# A nanobody on the strands and helices of a HEPN domain-containing protein

The binder covered a surface of a HEPN domain-containing protein made up of the N-terminal stretch, the end of a helix with the short strand after it, and a neighbouring helix. All structures and outcomes here came from computation, not from experiment.

Target sequence: MRTRDVDIHKAVDYLKRAEECKNAMYRSCDEREWNASVINAVHCAIAAADAFCIWKLGIRHAGERHEDAVRLFSQTAPEDDSIRKASKHLMELLNIKSESEYGENLMKEKNAILATKHAERLFDFVQNKILK

Starting nanobody: QVQLQESGGGLVQAGGSLRLSCAASGRIDDRYLMAWFRQTPGKEREFVAAINWGDGATLYADSVKGRLTISRGNAKNTVSLQMNVLKPDDTAVYYCAAARLGRLHNPAYWGQGTQVTVSS

Modelled complex:
């Protein structure tokens, strides 16, 4: 897994991106656009994970796959319960994303509701750590 | 200015363990990562592990995850690298480094290095 140095001041920019994706996630869900809601939930979560890694270590993943952000996030403190729980939300979102990208069927309401829950929890965790 | 001094290198048989230590002389504040890199002859220096001096967050290279552990040492201003289940491929000069957050791949300070040799 490749990493790239990032000035820690950029963490708030990544958190802003995550927040914008979160807002789009809610709007898509309200309009019953389940695929769009899941996509924005995943983007919110990955941007939040990037913000956290930049805040904690001054690095982000440099690979082409968004899943690398999950691996980097979970490595920061694998024995820390709060990081472990946050990592689980991110992993669940990637499982949902994999279904949406490689599955033959459209996302349904239950997928969007579940993705929204995971994205919210991860975003709130990260925002609280960065903005306390 | 910060000076870094590694210790604990040596010869060990495959499957064995070593503990490297790095002592920092000078001010290291919580905006720094302390890190280990290693280099074999003819190859570029490669990242091994890092720890955020402020909050203890860690990062490991994929090749060493699960076998090597970076931590703050028992002595003041020290960082340790516990190396378990060593393989001949781990043979290298190990360097301690101090890097500001956001500059891990361009550290500000380097130690002189300590040789680790793993025999088969």
């Amino acid at each position: 897994m490749r990493t790239r140095d990032v000035d820690i001041h950029k963490a708030v920019d990544y958190l802003k991106r995550a927040e914008e994706c979160k807002n789009a996630m809610y709007r898509s869900c309200d309009e019953r656009e389940w695929n769009a809601s899941v996509i924005n939930a995943v983007h919110c979560a990955i941007a939040a994970a990037d913000a956290f890694c930049i805040w904690k270590l001054g690095i982000r993943h440099a690979g082409e796959r968004h899943e690398d952000a999950v691996r980097l996030f979970s490595q920061t403190a694998p024995e820390d319960d709060s990081i472990r729980k946050a990592s689980k939300h991110l992993m669940e979102l990637l499982n949902i994303k994999s279904e949406s990208e490689y599955g033959e069927n459209l996302m349904k309401e239950k997928n969007a509701i579940l993705a929204t829950k995971h994205a919210e929890r991860l975003f709130d965790f990260v925002q609280n750590k960065i903005l306390k | 200015q910060v000076q870094l001094q590694e210790s604990g290198g040596g010869l060990v048989q495959a499957g064995g363990s070593l503990r490297l230590s790095c002592a920092a002389s000078g001010r290291i504040d919580d905006r720094y990562l302390m890190a280990w890199f290693r280099q074999t002859p003819g190859k570029e220096r490669e990242f091994v592990a890092a720890i955020n001096w402020g909050d203890g967050a860690t990062l490991y290279a994929d090749s060493v995850k699960g076998r090597l552990t970076i931590s703050r040492g028992n002595a003041k201003n020290t960082v340790s690298l516990q190396m378990n289940v060593l393989k001949p491929d781990d043979t290298a000069v190990y360097y301690c480094a101090a890097a500001r957050l956001g500059r891990l791949h361009n550290p500000a300070y380097w130690g002189q290095g300590t040789q680790v040799t793993v025999s088969s």

Residues are numbered sequentially along each chain, without an antibody numbering scheme. At the start, the binder's CDR2 lay against target residues Lys56, Leu57, Ile59 and Thr76, while CDR3 reached the N-terminal stretch. Each trial was built on the best design so far and compared with it.

## The loops around the target's Leu57 and Ile59

Trial 1 changed Arg31 to Tyr in CDR1 and Gly102 to Ser in CDR3. Predicted affinity fell sharply, and no reliable pose emerged. Arg31 had lacked a steady contact, and Gly102 had only brushed the target's Asp5, Val6, Leu57 and Gly58, so the contacts did not explain the loss.

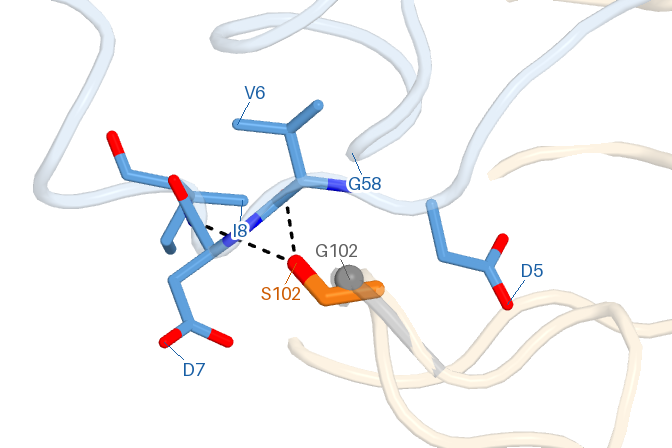
Gly102 to Ser near target Asp5, Val6 and Ile8, with the old side chain gray, the new one orange and target residues blue. The close-ups each come from a single predicted structure, whose polar contacts are dashed; the text counts only contacts that most of the models share.

Trial 2 combined Ala57 to Trp in CDR2 with Leu101 to Val and Gly102 to Asn in CDR3. Computed binding went far down, leaving the pose uncertain. Ala57 and Leu101 had both rested on the target's Leu57. A bulky indole on one side and a shorter side chain on the other may have spoiled that fit.

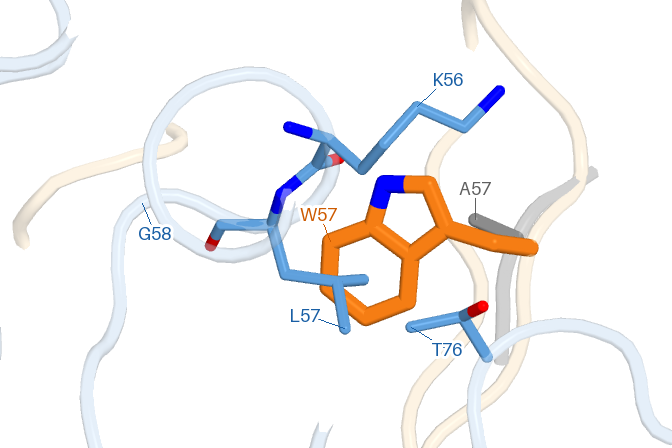
Ala57 to Trp, overlaid on the earlier pose, with target Lys56, Leu57 and Thr76.

Trial 3 paired Leu59 to Phe in CDR2 with His105 to Leu in CDR3, and predicted affinity fell steeply. No dependable complex was modelled. Leu59 had packed against the target's Ile59, while His105 had hydrogen-bonded to target Thr3 and, through its backbone, Asp5. Leucine has no polar side-chain group to replace the imidazole.

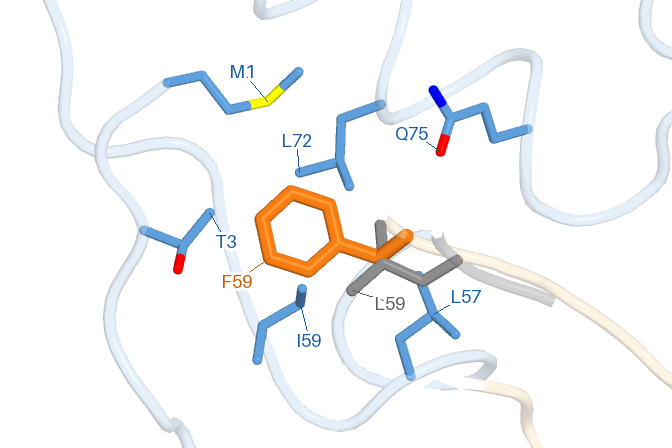
Leu59 to Phe among target Leu57, Ile59 and Leu72.

In trial 4, Leu59 to Tyr came with Arg103 to Lys and His105 to Lys in CDR3. Computed binding dropped heavily, and the binder could not be placed with confidence. Lysine kept the charge with which Arg103 had paired with the target's Asp7, so altered shapes, including those at 59 and 105, were a likelier cause.

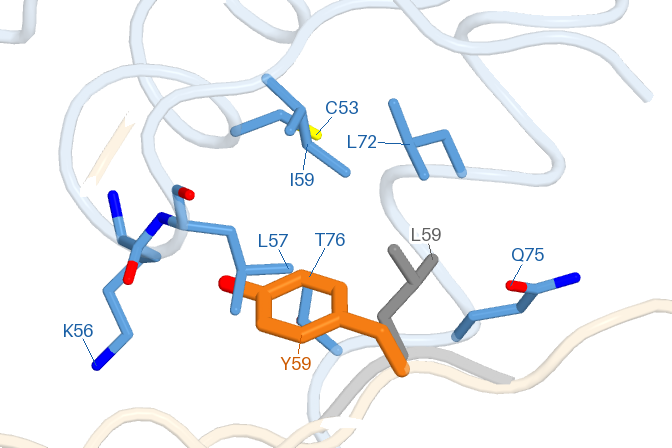
Leu59 to Tyr, overlaid on the earlier pose, with target Leu57, Ile59 and Leu72.

## The CDR2 edge and the N-terminal strand

Trial 5 changed Asp55 to Asn and Thr58 to Val in CDR2, and Ala108 to Glu in CDR3. Predicted affinity held level, so the starting design stayed. Asn55 exchanged a salt bridge with the target's Lys56 for a hydrogen bond to its backbone. Val58 lost the backbone bond to target Thr76, and position 108 made no steady contact before or after. Elsewhere, the binder's Lys65 gained packing on target Arg71 and its His105 released target Thr3.

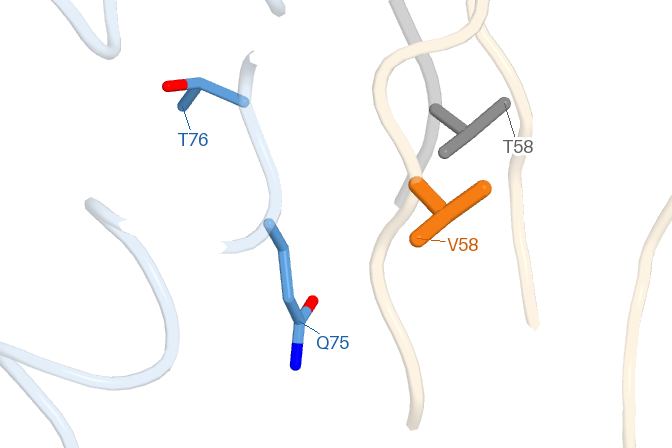
Thr58 to Val beside target Gln75 and Thr76.

Trial 6 took Arg103 to Lys and Leu104 to Ile in CDR3. Computed binding went down, with no settled pose. Leu104 had packed on the target's Ile59 and made a backbone hydrogen bond to target Asp5. Isoleucine branches next to the backbone and may have disturbed that arrangement, though the lysine could also have contributed.

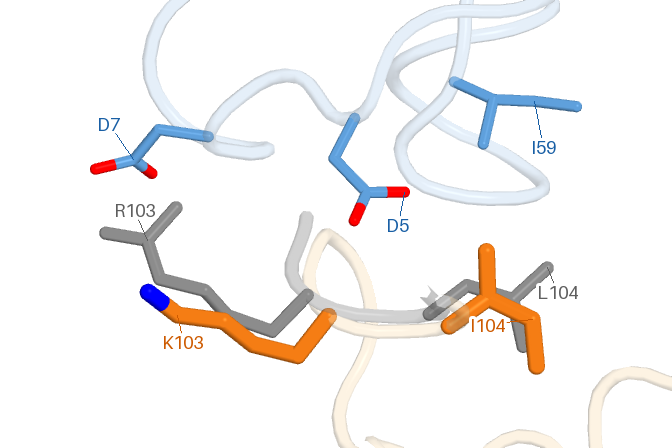
Leu104 to Ile and Arg103 to Lys, with target Asp5, Asp7 and Ile59.

Trial 7 changed Thr58 to Met and Arg103 to Ser, leaving predicted affinity about the same; neither mutation was kept. Met58 moved the backbone bond from target Thr76 to Gln75 and packed on target Pro78. Ser103 gave up the salt bridge to target Asp7, which was therefore either dispensable or offset by the new packing.

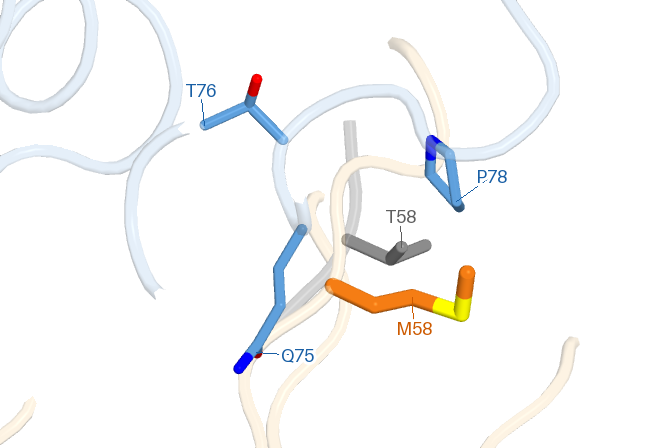
Thr58 to Met beside target Gln75, Thr76 and Pro78.

Trial 8 brought together Leu59 to Met, Gly102 to Ser and Leu104 to Tyr. Computed binding went down sharply, and no convincing pose remained. Both leucines had pressed on the target's Ile59, and replacing them together may have undone that hydrophobic cluster.

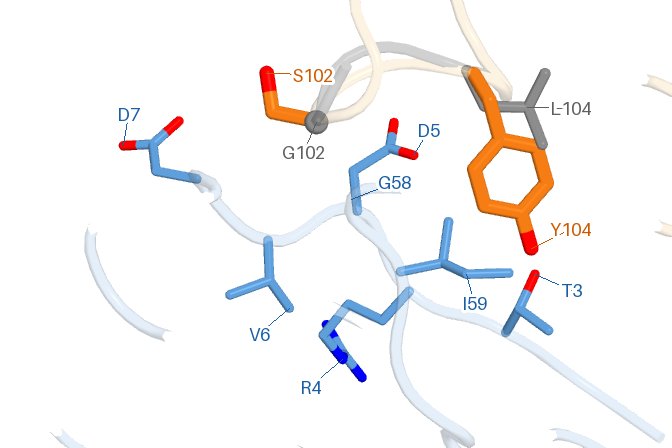
Gly102 to Ser and Leu104 to Tyr, overlaid on the earlier pose, with target Asp5, Gly58 and Ile59.

Trial 9 changed Asp55 to Gln and Thr58 to Val. Predicted affinity rose, and this became the best design so far. Gln55 packed on the target's Lys56 and replaced the salt bridge with a hydrogen bond. Val58 packed on target Gln75 and paired backbone to backbone with it, although the binder's His105 lost its bond to target Thr3. Since trial 5 also had Val58, glutamine's longer reach or the absence of Glu108 may have made the difference.

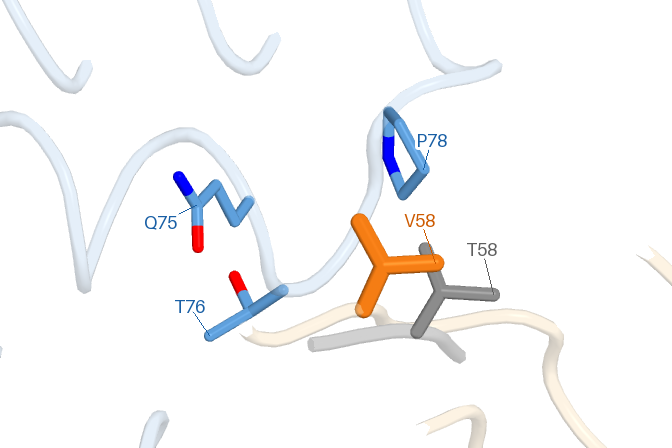
Thr58 to Val with target Gln75, Thr76 and Pro78.

## CDR3 and the turn at the target's Gly58

Trial 10 changed Leu101 to Gln and Gly102 to Lys. A large fall in predicted affinity followed, without a trustworthy pose. Glutamine put a polar amide where leucine had covered the target's Leu57, and the long lysine may not have fitted beside target Gly58 in that orientation.

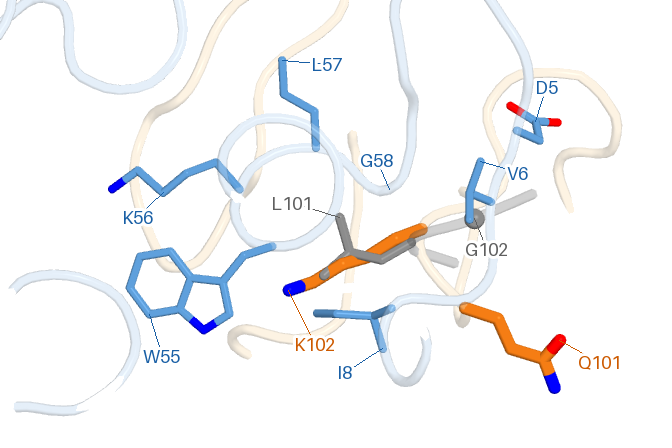
Gly102 to Lys and Leu101 to Gln, overlaid on the earlier pose, with target Val6, Leu57 and Gly58.

Trial 11 altered three CDR3 residues: Arg100 to Glu, Leu101 to Met and Arg103 to His. Computed binding went up, and all three were carried forward. Flexible, nonpolar Met101 kept the packing on the target's Leu57, while position 100 still had no steady contact. His103 lost the salt bridge to target Asp7 and only grazed Asp5, but the binder's framework Asp62 gained a bridge to target Arg71. No single mutation could be credited.

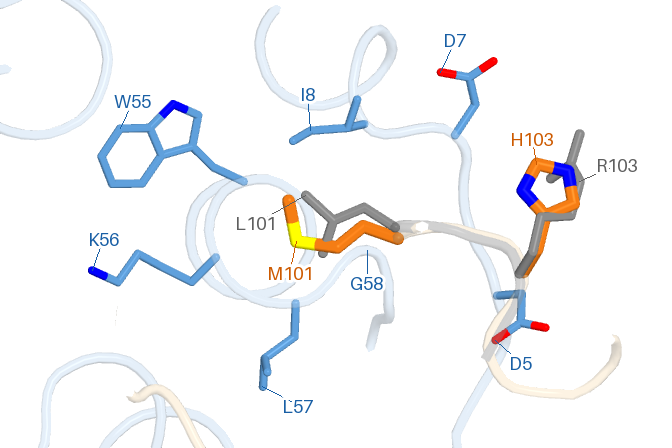
Leu101 to Met and Arg103 to His, with target Asp5, Asp7 and Leu57.

Trial 12 paired Asn52 to Leu in CDR2 with Leu104 to His. Predicted affinity fell a long way, and the pose became uncertain. Leucine's side chain could not reproduce the hydrogen bond from Asn52 to the backbone of target Lys56. Histidine may also have unsettled the backbone bond from position 104 to target Asp5.

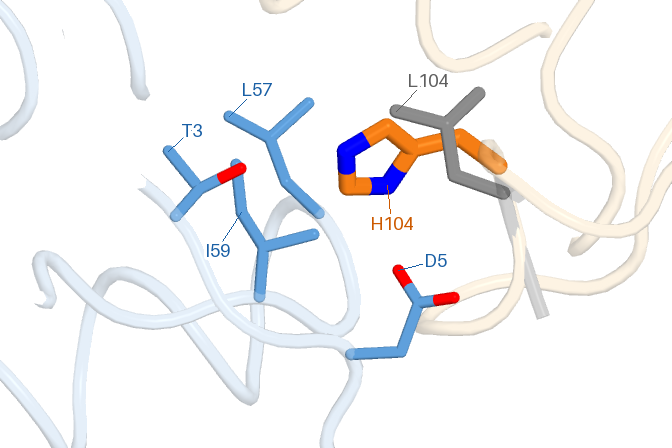
Leu104 to His, overlaid on the earlier pose, with target Thr3, Asp5 and Ile59.

Trial 13 changed Leu33 to Gly in CDR1 and Leu59 to Arg. Computed binding went far down, with no credible placement. Glycine removed a side chain that had packed on the target's Leu57, and arginine brought a charge to the contact with target Ile59. Both probably weakened the nonpolar centre.

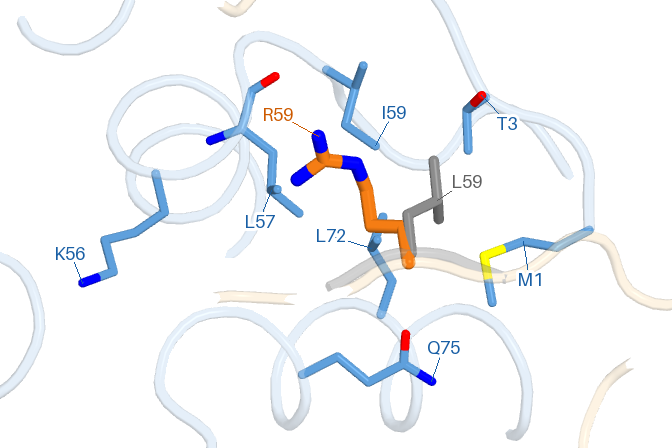
Leu59 to Arg, overlaid on the earlier pose, with target Leu57, Ile59 and Leu72.

Trial 14 combined Asn52 to Ser, Gly102 to Leu and Leu104 to Ile. Predicted affinity fell sharply, and no firm pose was found. The three original residues had hydrogen-bonded to the target's Lys56, Gly58 and Asp5, respectively. Each bond involved a backbone on at least one side, so small displacements may have been costly.

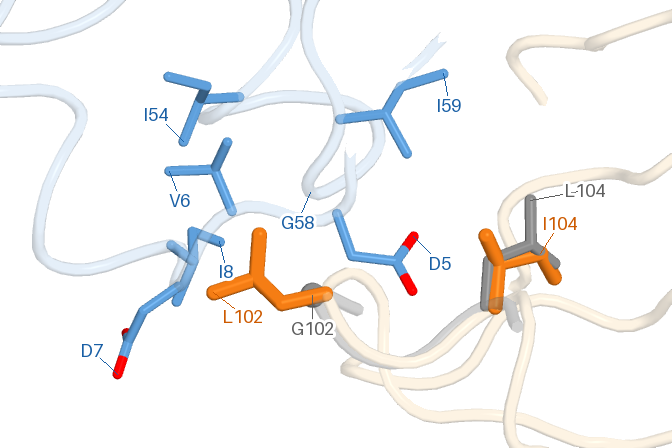
Gly102 to Leu and Leu104 to Ile, overlaid on the earlier pose, with target Asp5, Gly58 and Ile59.

## CDR2 and CDR3 on either side of the helix end

Trial 15 changed Gly56 to Pro in CDR2, Met101 to Lys and Gly102 to Met. Computed binding was essentially unchanged, and the mutations were not kept. The binder adopted a different pose. Lys101 left the target's Leu57 for a salt bridge with Asp5, packing on Ile59 and a backbone bond to Gln75. Met102 exchanged the bond to target Gly58 for packing on Met1, Thr3, Asp68 and Leu72, while Pro56 lost glycine's faint touch on target Pro78.

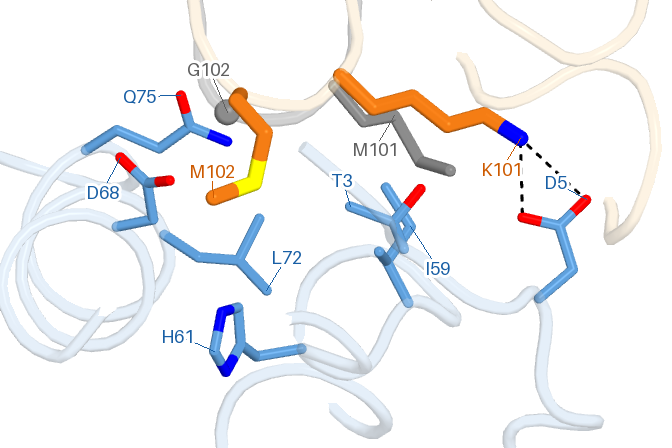
Gly102 to Met and Met101 to Lys, with the old binder overlaid on the new pose, near target Asp5, Ile59 and Leu72.

Trial 16 took Val58 to Met and Met101 to Arg. Predicted affinity fell steeply, leaving no reliable pose. Met58 had been tolerated in trial 7, so suspicion rested more on arginine, whose charged tip would poorly suit the target's Leu57. Lysine at 101 had likewise not stayed on that residue.

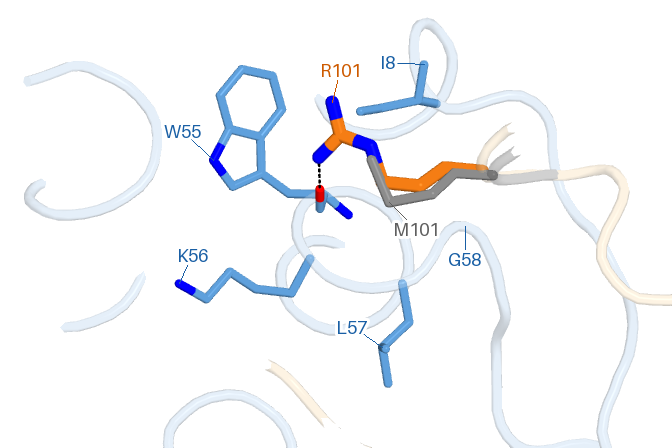
Met101 to Arg near target Ile8, Trp55 and Leu57.

Trial 17 changed Asp29 to Asn in CDR1, Asn52 to Trp and Gly102 to Ser. Predicted affinity rose greatly, making this the best design so far, and the pose shifted. Trp52 gave up the bond to target Lys56, but packed on target Leu57 and Ile59 and hydrogen-bonded to the Leu57 backbone, as an indole can. Ser102 traded the bond to target Gly58 for bonds to the backbone of target Val6 and Ile8. Position 29 remained without steady contact.

The binder's Leu33 left target Leu57, while its Gln55 gained packing there and switched its hydrogen bond to the backbone of target Lys56. Ser102 had accompanied large losses in trials 1 and 8, so its value probably depended on its neighbours and the shifted pose.

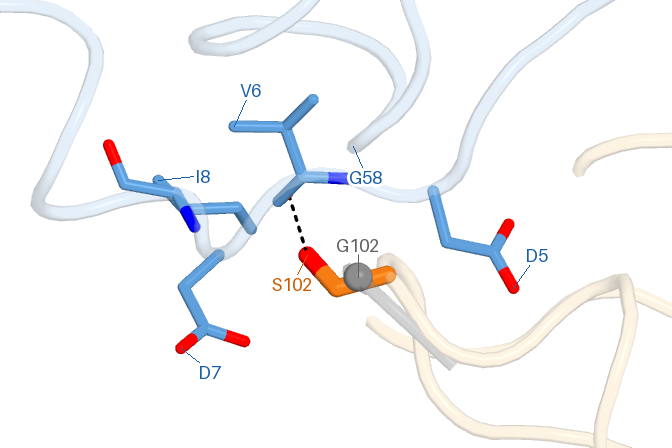
Gly102 to Ser beside target Val6, Ile8 and Gly58.

Trial 18 combined Gln55 to Phe, Leu104 to Asn and His105 to Phe. Computed binding went down heavily, with no dependable pose. Phenylalanine side chains could not replace the hydrogen bonds from Gln55 to target Lys56 or from His105 to target Thr3, a bond by then restored. Asn104 may also have disturbed the backbone pairing with target Asp5.

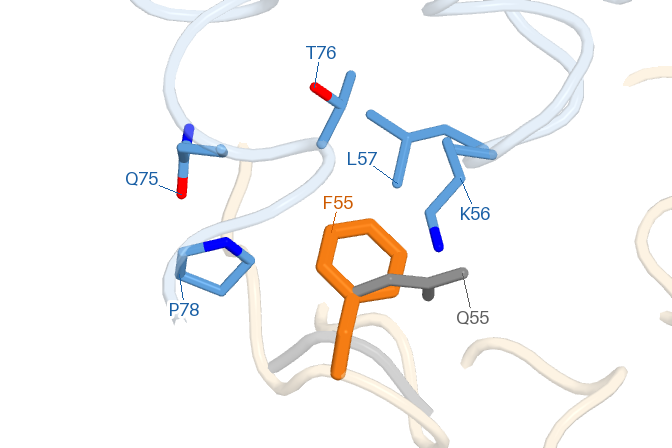
Gln55 to Phe, overlaid on the earlier pose, with target Lys56, Leu57 and Thr76.

## The whole interface

The best design overall came from trial 17 and retained the mutations of trials 9 and 11. It had a confidently modelled interface and far higher predicted affinity than the start.

Final nanobody: QVQLQESGGGLVQAGGSLRLSCAASGRINDRYLMAWFRQTPGKEREFVAAIWWGQGAVLYADSVKGRLTISRGNAKNTVSLQMNVLKPDDTAVYYCAAAEMSHLHNPAYWGQGTQVTVSS

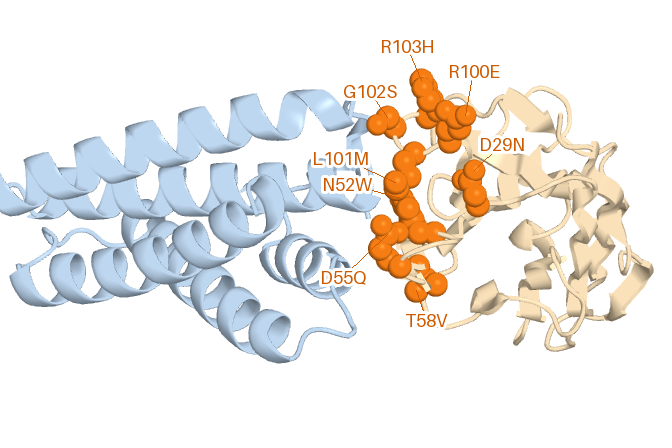
The final complex, with the target pale blue, the binder pale orange and side chains that differ from the start as orange spheres.

## What this target wants from a binder

The predictions favored nonpolar cover for the target's Leu57 and Ile59. The binder's Trp52 packed on both, with small Ala57 and flexible Met101 also on Leu57. At the CDR2 edge they favored a neutral amide, Gln55, against target Lys56, and a backbone bond from Val58 to target Gln75.

Along the N-terminal stretch they favored hydrogen bonds: the binder's Ser102, in the final pose, to target Val6 and Ile8, the backbones of Leu104 and His105 to target Asp5, and His105 to target Thr3. The binder's Leu59 ended against target Met1 and Thr3. The initial salt bridges to target Lys56 and Asp7 were dispensable.

The predictions argued against polar or charged residues at binder position 101 in this pose, and against replacing Leu59, Leu104 or His105. Every such replacement of those three accompanied a fall in computed binding, though none was tested alone.